Designing a minibinder against a DUF1330 domain-containing protein

The target is a DUF1330 domain-containing protein from Alphaproteobacteria.

Target sequence: MAAYMLVSAKIYNPNQFAEYGKKMEQLIKIYSGEYLAKGSISDILEGYFDKSRKILIAKYPTLEQIHDMWNSEEYKKIKKIRKDVADVDVIIIDGIDS

Starting binder: SESNMSPEDRELLNEAAVDLVFFYIPSDEVLDDIERFRGSNATPEQVAEFARLLREMAFAESDGEREAAQARARDLLEKVEGQ

Predicted starting complex, target first:
């Protein structure tokens, strides 16, 4: 069953965030993740969202791969790069395979 | 060096840099250029143009378009640093 990682980020320091992004791109591939979407919020049709945030959606073959990546020693090192660089919210969504 | 860039112009520049980094991870050279520009005495018009060029890099449809925008951004930075 595919699973999805949804990221909402408000980025304060783009130059240092670039370092985080480069390493995360590599790590996501190691755990068989792939980017489905990267975007700015183009419009808010209903409800509250912070329009300044960037949205990323990554698909993984399984929920366990997301958890394994998140708990890995490599991710723990990479996560430190974004400390005080961005406000990041991350959730995991069970997917419906198509 | 000292910078007289207003908080508003710094935010405009930062928003463009965020777009670039998020949609396309630039080279260290480009990242260094952004930091040099941030520390410069660019006018509001120059800040707006540099921000526009960063977004052209972010959303370029080809490597050629991206490289052209990068070259123009470097030219603007060199002009700003020489004034």
């Amino acid at each position: 069953m595919a699973a999805y990682m949804l990221v909402s980020a408000k980025i304060y320091n783009p130059n240092q965030f670039a370092e985080y992004g480069k390493k995360m791109e590599q790590l996501i591939k190691i755990y068989s993740g792939e980017y489905l979407a990267k975007g700015s919020i183009s419009d808010i049709l209903e409800g509250y969202f912070d329009k300044s945030r960037k949205i990323l959606i990554a698909k993984y073959p399984t929920l366990e791969q997301i958890h394994d990546m998140w708990n890995s020693e490599e991710y723990k090192k990479i996560k430190k790069i974004r400390k005080d660089v961005a406000d990041v919210d991350v959730i995991i969504i069970d997917g419906i395979d198509s | 060096s000292e910078s007289n860039m207003s908080p508003e112009d710094r935010e405009l520049l930062n928003e463009a840099a965020v777009d670039l980094v998020f949609f396309y991870i630039p080279s260290d050279e480009v990242l260094d250029d952004i930091e040099r520009f941030r520390g410069s005495n660019a006018t509001p018009e120059q800040v707006a143009e540099f921000a526009r060029l960063l977004r052209e890099m972010a959303f370029a449809e080809s490597d050629g378009e991206r490289e052209a925008a990068q070259a123009r951004a470097r030219d603007l930075l060199e002009k700003v640093e020489g004034q």

Every structure and binding outcome here is computed, with nothing measured.

1. If we give the binder E11→R, N14→Q and D75→E, is it predicted to hold the target differently? Yes, it loses hold. Binder positions 11 and 75 make no lasting contact either way. Q14, on the first helix, keeps N14's contact with target P14 and adds a hydrogen bond to target Y12's backbone, so the contacts don't explain the drop. The starting design remains the template.

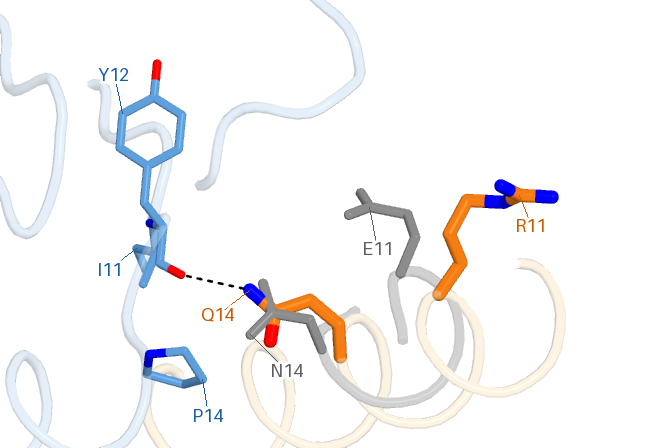
N14→Q and E11→R near target I11, Y12 and P14, with old side chains gray, new ones orange and target residues blue. In every panel, a dashed line is a polar contact in that particular model; the text goes by what most predictions agree on, which may be fewer bonds.

2. Suppose we introduce D19→T, V21→I and F22→V: what happens to predicted binding? It falls sharply, and no reliable complex emerges. In the template's first helix, D19 forms a salt bridge with target K54, V21 touches target P14, F17 and A18, and F22 nestles among target I11, K38, G39, K54, I55 and L56. Losing both the charge and the ring probably matters, though their shares are unknown.

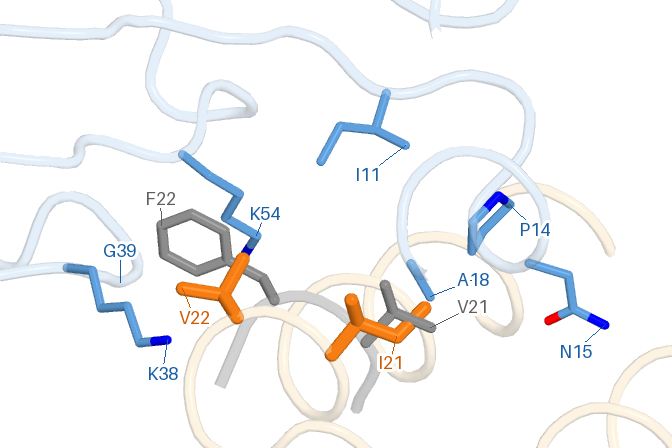
F22→V and V21→I beside target I11, P14, A18, K38 and K54.

3. Is predicted binding lower or higher after A17→N, V18→A and L31→Y? Much lower, with the placement uncertain. The template's A17 and V18 both rest on target P14, and V18 also reaches target I11 and K54. Its L31, on the second helix, lies against target N15 and A18. Shrinking one side chain while enlarging two may spoil a close nonpolar fit.

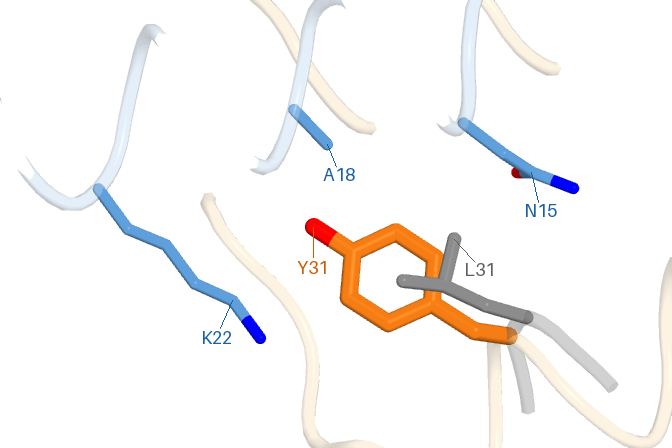
L31→Y beside target N15, A18 and K22.

4. What effect does E61→K have on computed affinity? None discernible. This binder loop position stays clear of the target with either charge, which probably explains the tolerance. The mutation is not kept.

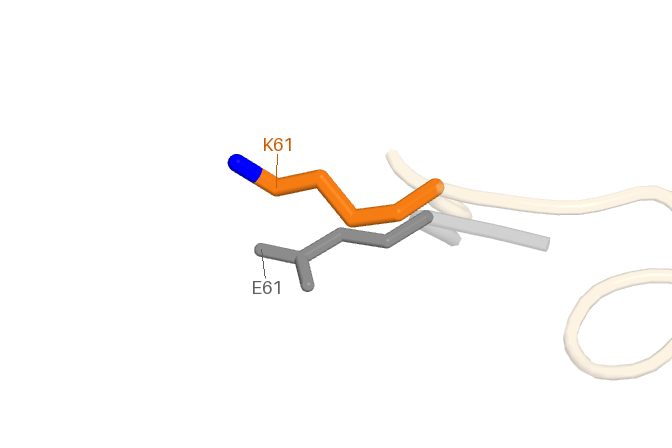
E61→K, with no target residue near enough to draw.

5. Does Y24→H bring stronger predicted binding than the template's? Yes, and this variant becomes the template. Neither ring makes a lasting target contact from this loop just past the binder's first helix. The benefit may be indirect, perhaps through the loop's shape, but the contacts cannot tell us.

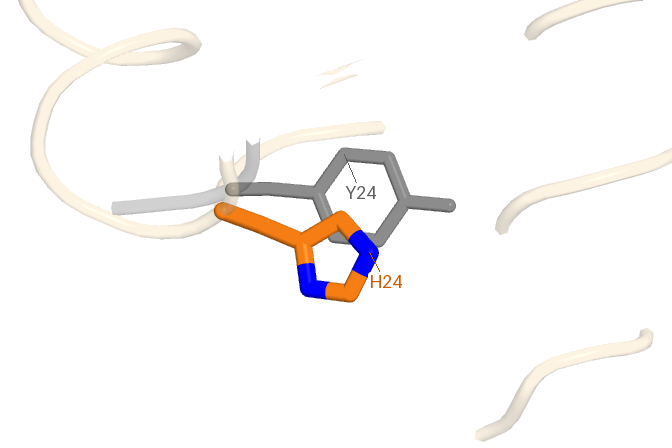
Y24→H, with no target residue in drawing range.

6. If we swap in D19→V, F22→A and F23→Y, does the modelled grip change? Yes, it weakens greatly, leaving no dependable binding position. Valine cannot form D19's salt bridge to target K54, and alanine has little to offer the surface F22 covered. Tyrosine adds a hydroxyl to the ring that lay against target K38 and G39. The first two changes look likelier to hurt, but none is isolated.

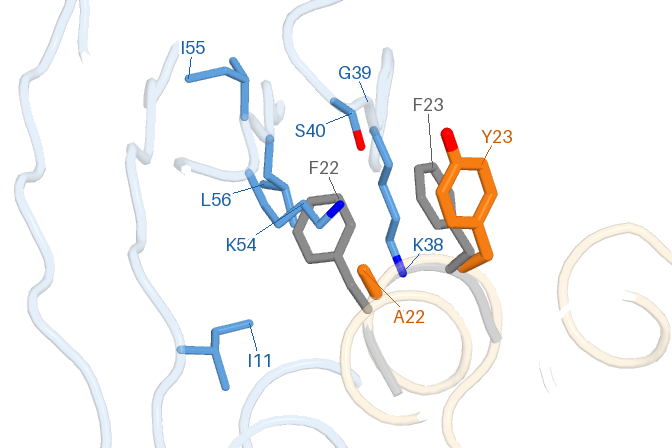
F22→A and F23→Y, overlaid on the earlier design's pose, near target K38, G39, K54, I55 and L56.

7. What happens to expected binding with V80→A? It stays put, as does the template. Neither side chain engages the target from the binder's fourth helix, so the lost bulk seems dispensable.

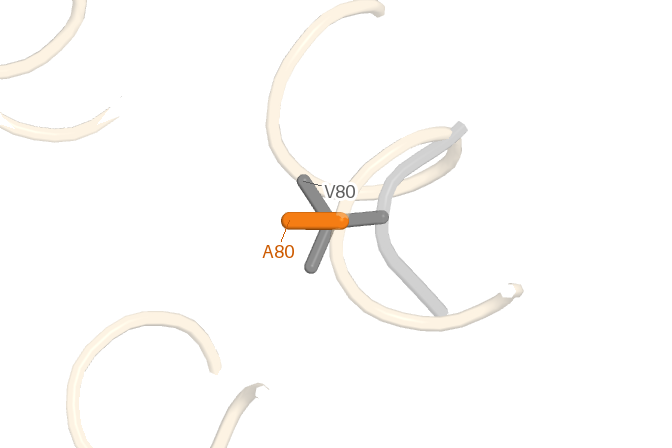
V80→A, with no target residue close enough to show.

8. Is predicted binding lower or higher after E35→L? Neither, and the template is unchanged. On the binder's second helix, E35 both touches and hydrogen-bonds to target N15. Leucine keeps only the packing, while binder F22 picks up contact with target I11. That hydrogen bond appears to be optional.

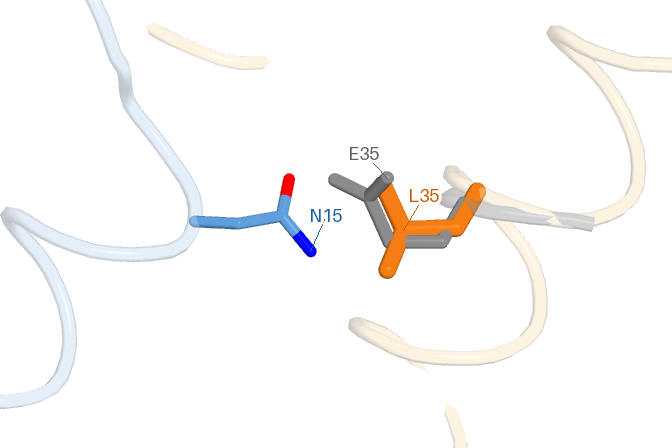
E35→L beside target N15.

9. How does L31→F affect computed affinity? It decreases steeply. The binder's F31 still touches target N15 and A18, but its backbone loses the hydrogen bond to N15. Binder I25 also parts from target E25, and binder E35 stops packing against N15. The larger, rigid ring probably nudges this stretch out of place.

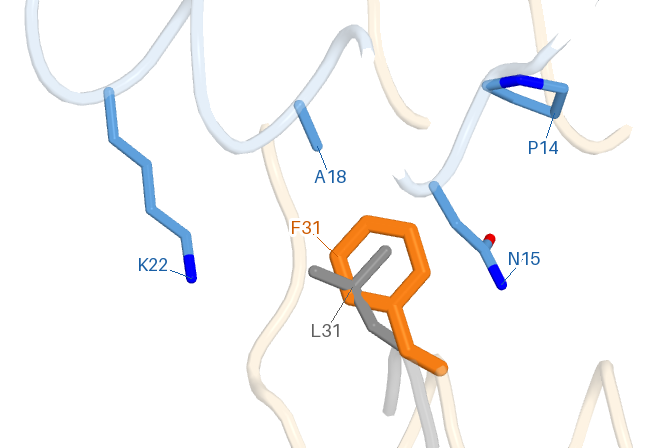
L31→F among target P14, N15, A18 and K22.

10. Do N14→H, R55→G and D63→E strengthen predicted binding? No, it weakens. Binder H14 keeps the contact with target P14, adds one with Y12 and hydrogen-bonds to the backbone of I11, none of which explains a loss. Binder positions 55 and 63 stay off the target, although glycine could loosen the third helix.

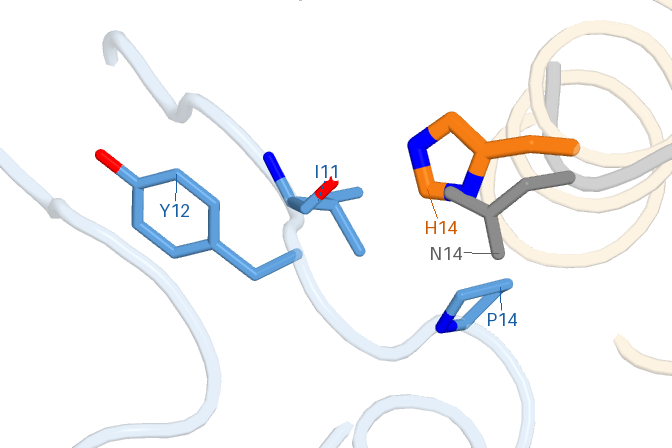
N14→H beside target I11, Y12 and P14.

11. With N14→H, E35→D and R38→M, is the binder predicted to hold on differently? Yes, less well. Binder H14 makes the same contacts as in round 10. The shorter D35 still hydrogen-bonds to target N15 but no longer packs against it, and M38 gives up R38's glancing contact with target P14 and N15. Histidine is common to both setbacks, making it a suspect without proving the case.

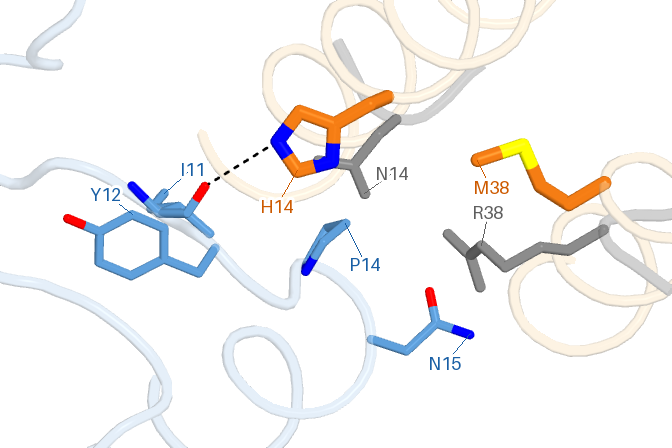
N14→H and R38→M near target I11, Y12, P14 and N15.

12. Suppose we introduce M5→W, E35→L and E56→A: what happens to predicted binding? It increases, and all three mutations join H24 in the template. Binder L35 again packs against target N15 without glutamate's hydrogen bond. Positions 5, in a loop, and 56, in the third helix, make no lasting target contact before or after. Since E35→L alone was neutral, the gain presumably needs at least one of its companions, for reasons the contacts don't reveal.

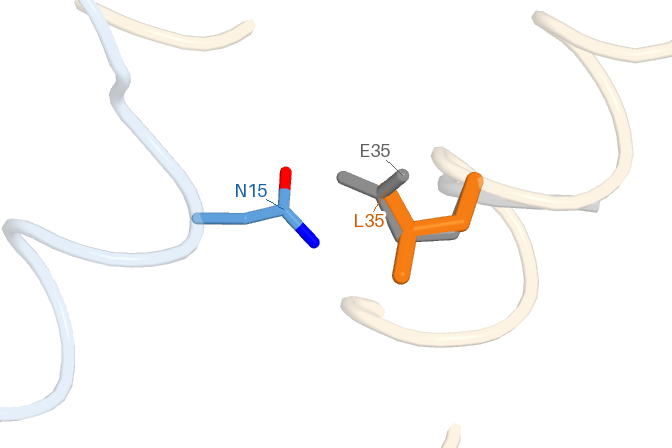
E35→L next to target N15.

13. Is modelled binding lower or higher after N14→M, F22→W and I34→T? Far lower. In the current template, N14 hydrogen-bonds to target Y12's backbone, which methionine does not do. Binder W22 keeps phenylalanine's contacts, reaches target F17 and hydrogen-bonds to target G39's backbone, but neighboring F23 stops packing against target K38. Binder T34 loses isoleucine's faint touch on target N15. Tryptophan's extra contacts do not rescue the set, though its own effect is unresolved.

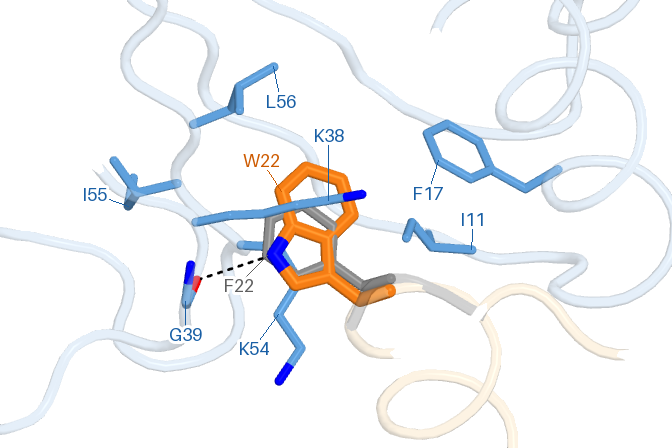
F22→W among target I11, F17, K38, G39, K54, I55 and L56.

14. What does N14→L do to computed affinity? It drops heavily, and the model cannot place the binder with confidence. Leucine is close to asparagine in size, but its side chain cannot hydrogen-bond to target Y12's backbone. As this mutation comes alone, it is good evidence that the position benefits from a polar group.

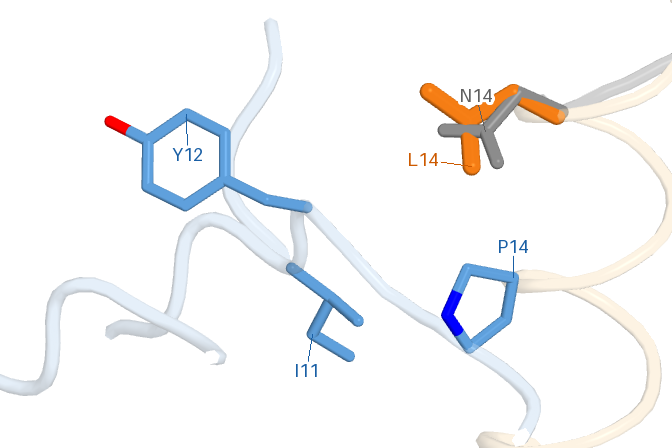
N14→L, overlaid on the earlier design's pose, near target I11, Y12 and P14.

15. Do D19→M, F22→T and L35→H give stronger predicted binding than the template? No, it is far weaker, with no trustworthy complex. The binder loses its charged partner for target K54, its ring against the target's strands, and its leucine against target N15. As in rounds 2 and 6, positions 19 and 22 change together, so we cannot separate them.

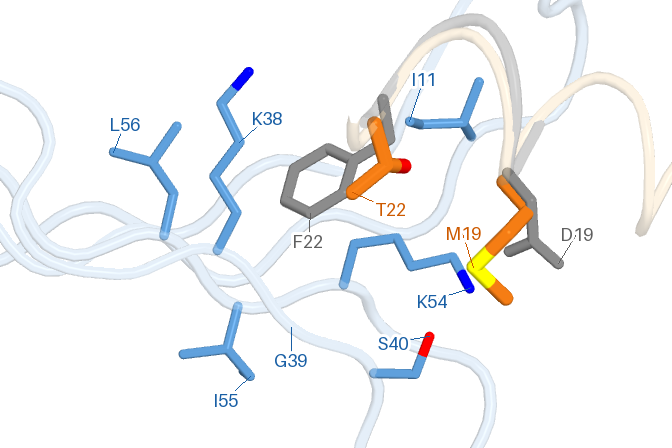
F22→T and D19→M, superimposed on the earlier design's pose, near target K38, G39, K54, I55 and L56.

16. If we swap in E11→R, N14→Q and L35→E, does the predicted hold change? Yes, it loosens. Binder Q14 preserves asparagine's contacts with target Y12 and P14, R11 stays off the target, and E35 regains its hydrogen bond to target N15. Binder F22 and I25 even add contacts with target I11 and A18, respectively. The contacts don't account for the decline, but the E11→R and N14→Q pair also appeared in round 1's loss.

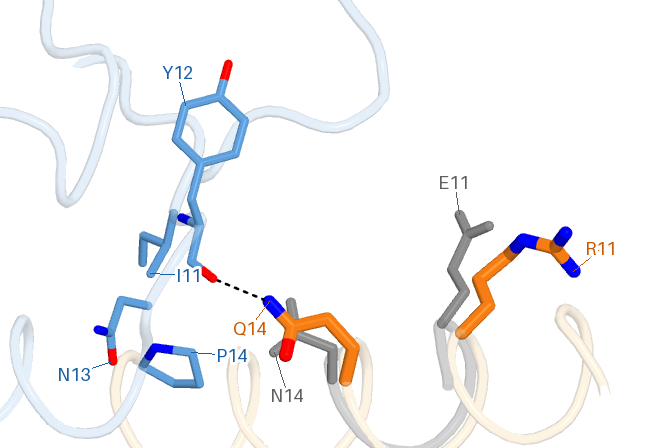
N14→Q and E11→R near target I11, Y12, N13 and P14.

17. What happens to expected binding when we introduce V18→F, F22→D and F23→E? It plunges, and the binder's position becomes uncertain. A large ring may crowd the space V18 fills between target I11, P14 and K54. The two acids might seem suited to target K38 and K54, but the phenylalanines they replace pack against this patch, and lysine's long hydrocarbon stem can be a good partner for a ring.

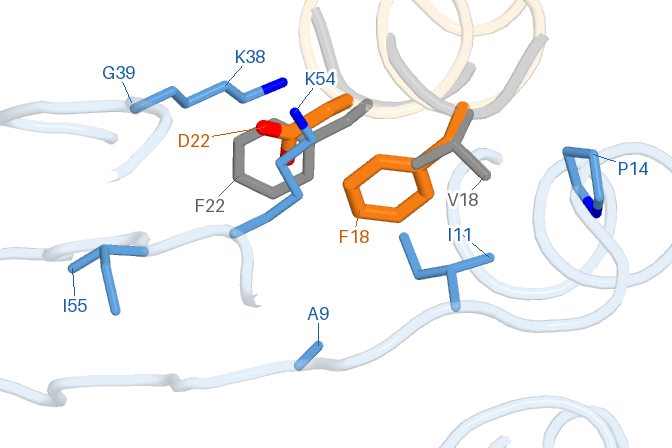
V18→F and F22→D, overlaid on the earlier design's pose, near target I11, P14, K38 and K54.

18. Is predicted binding lower or higher after F22→M, F23→L and R38→K? Much lower, without a convincing complex. Binder R38 only grazes target P14, so the paired rings against target K38 and G39 are the likelier loss. Their replacements are still hydrophobic, which suggests that aromatic size and flatness matter too.

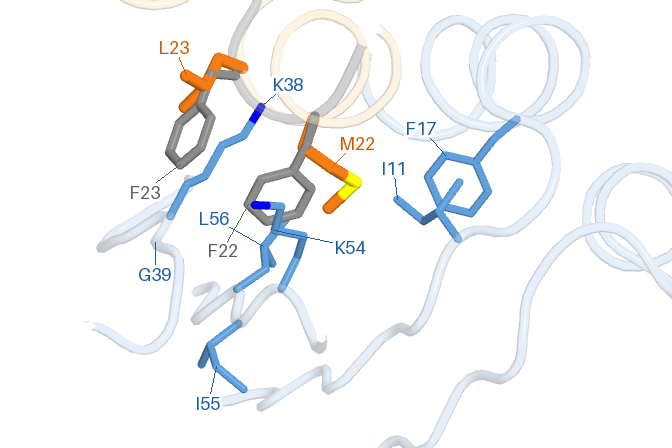
F22→M and F23→L, superimposed on the earlier design's pose, near target F17, K38, G39, K54 and L56.

The best design comes from round 12 and carries M5→W, Y24→H, E35→L and E56→A. It is predicted to bind far better than the start, with a confidently modelled interface.

Its sequence: SESNWSPEDRELLNEAAVDLVFFHIPSDEVLDDILRFRGSNATPEQVAEFARLLRAMAFAESDGEREAAQARARDLLEKVEGQ

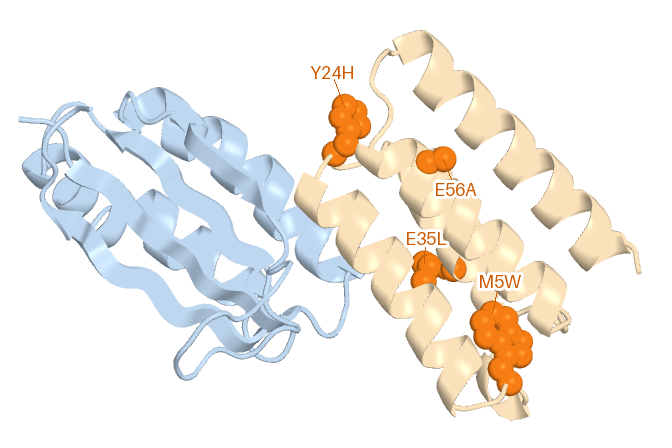
The whole final complex, with the target pale blue, the binder pale orange and side chains that differ from the start as orange spheres.

The predictions favor a binder whose first helix presents aromatic rings, F22 and F23, to the target's strands around K38 and G39, with F22 extending to K54, I55 and L56. They favor small nonpolar residues at binder positions 17, 18 and 21 around target P14, and an acid at 19 facing target K54, though these positions all changed only in groups. Single mutations support the compact, polar N14 by target Y12's backbone and L31 against target N15 and A18. Binder I25 covers target G21, K22 and E25, and binder D28 forms a salt bridge with target K22, but neither was varied. Position 35 accepts leucine or glutamate against target N15.

The predictions argue against a hydrophobic residue at binder position 14, a bulky ring at 31, and mutation sets that remove F22. Extra contacts alone are a poor guide, and the substitutions at 5, 24 and 56 are worth keeping even though they make no lasting contact with the target.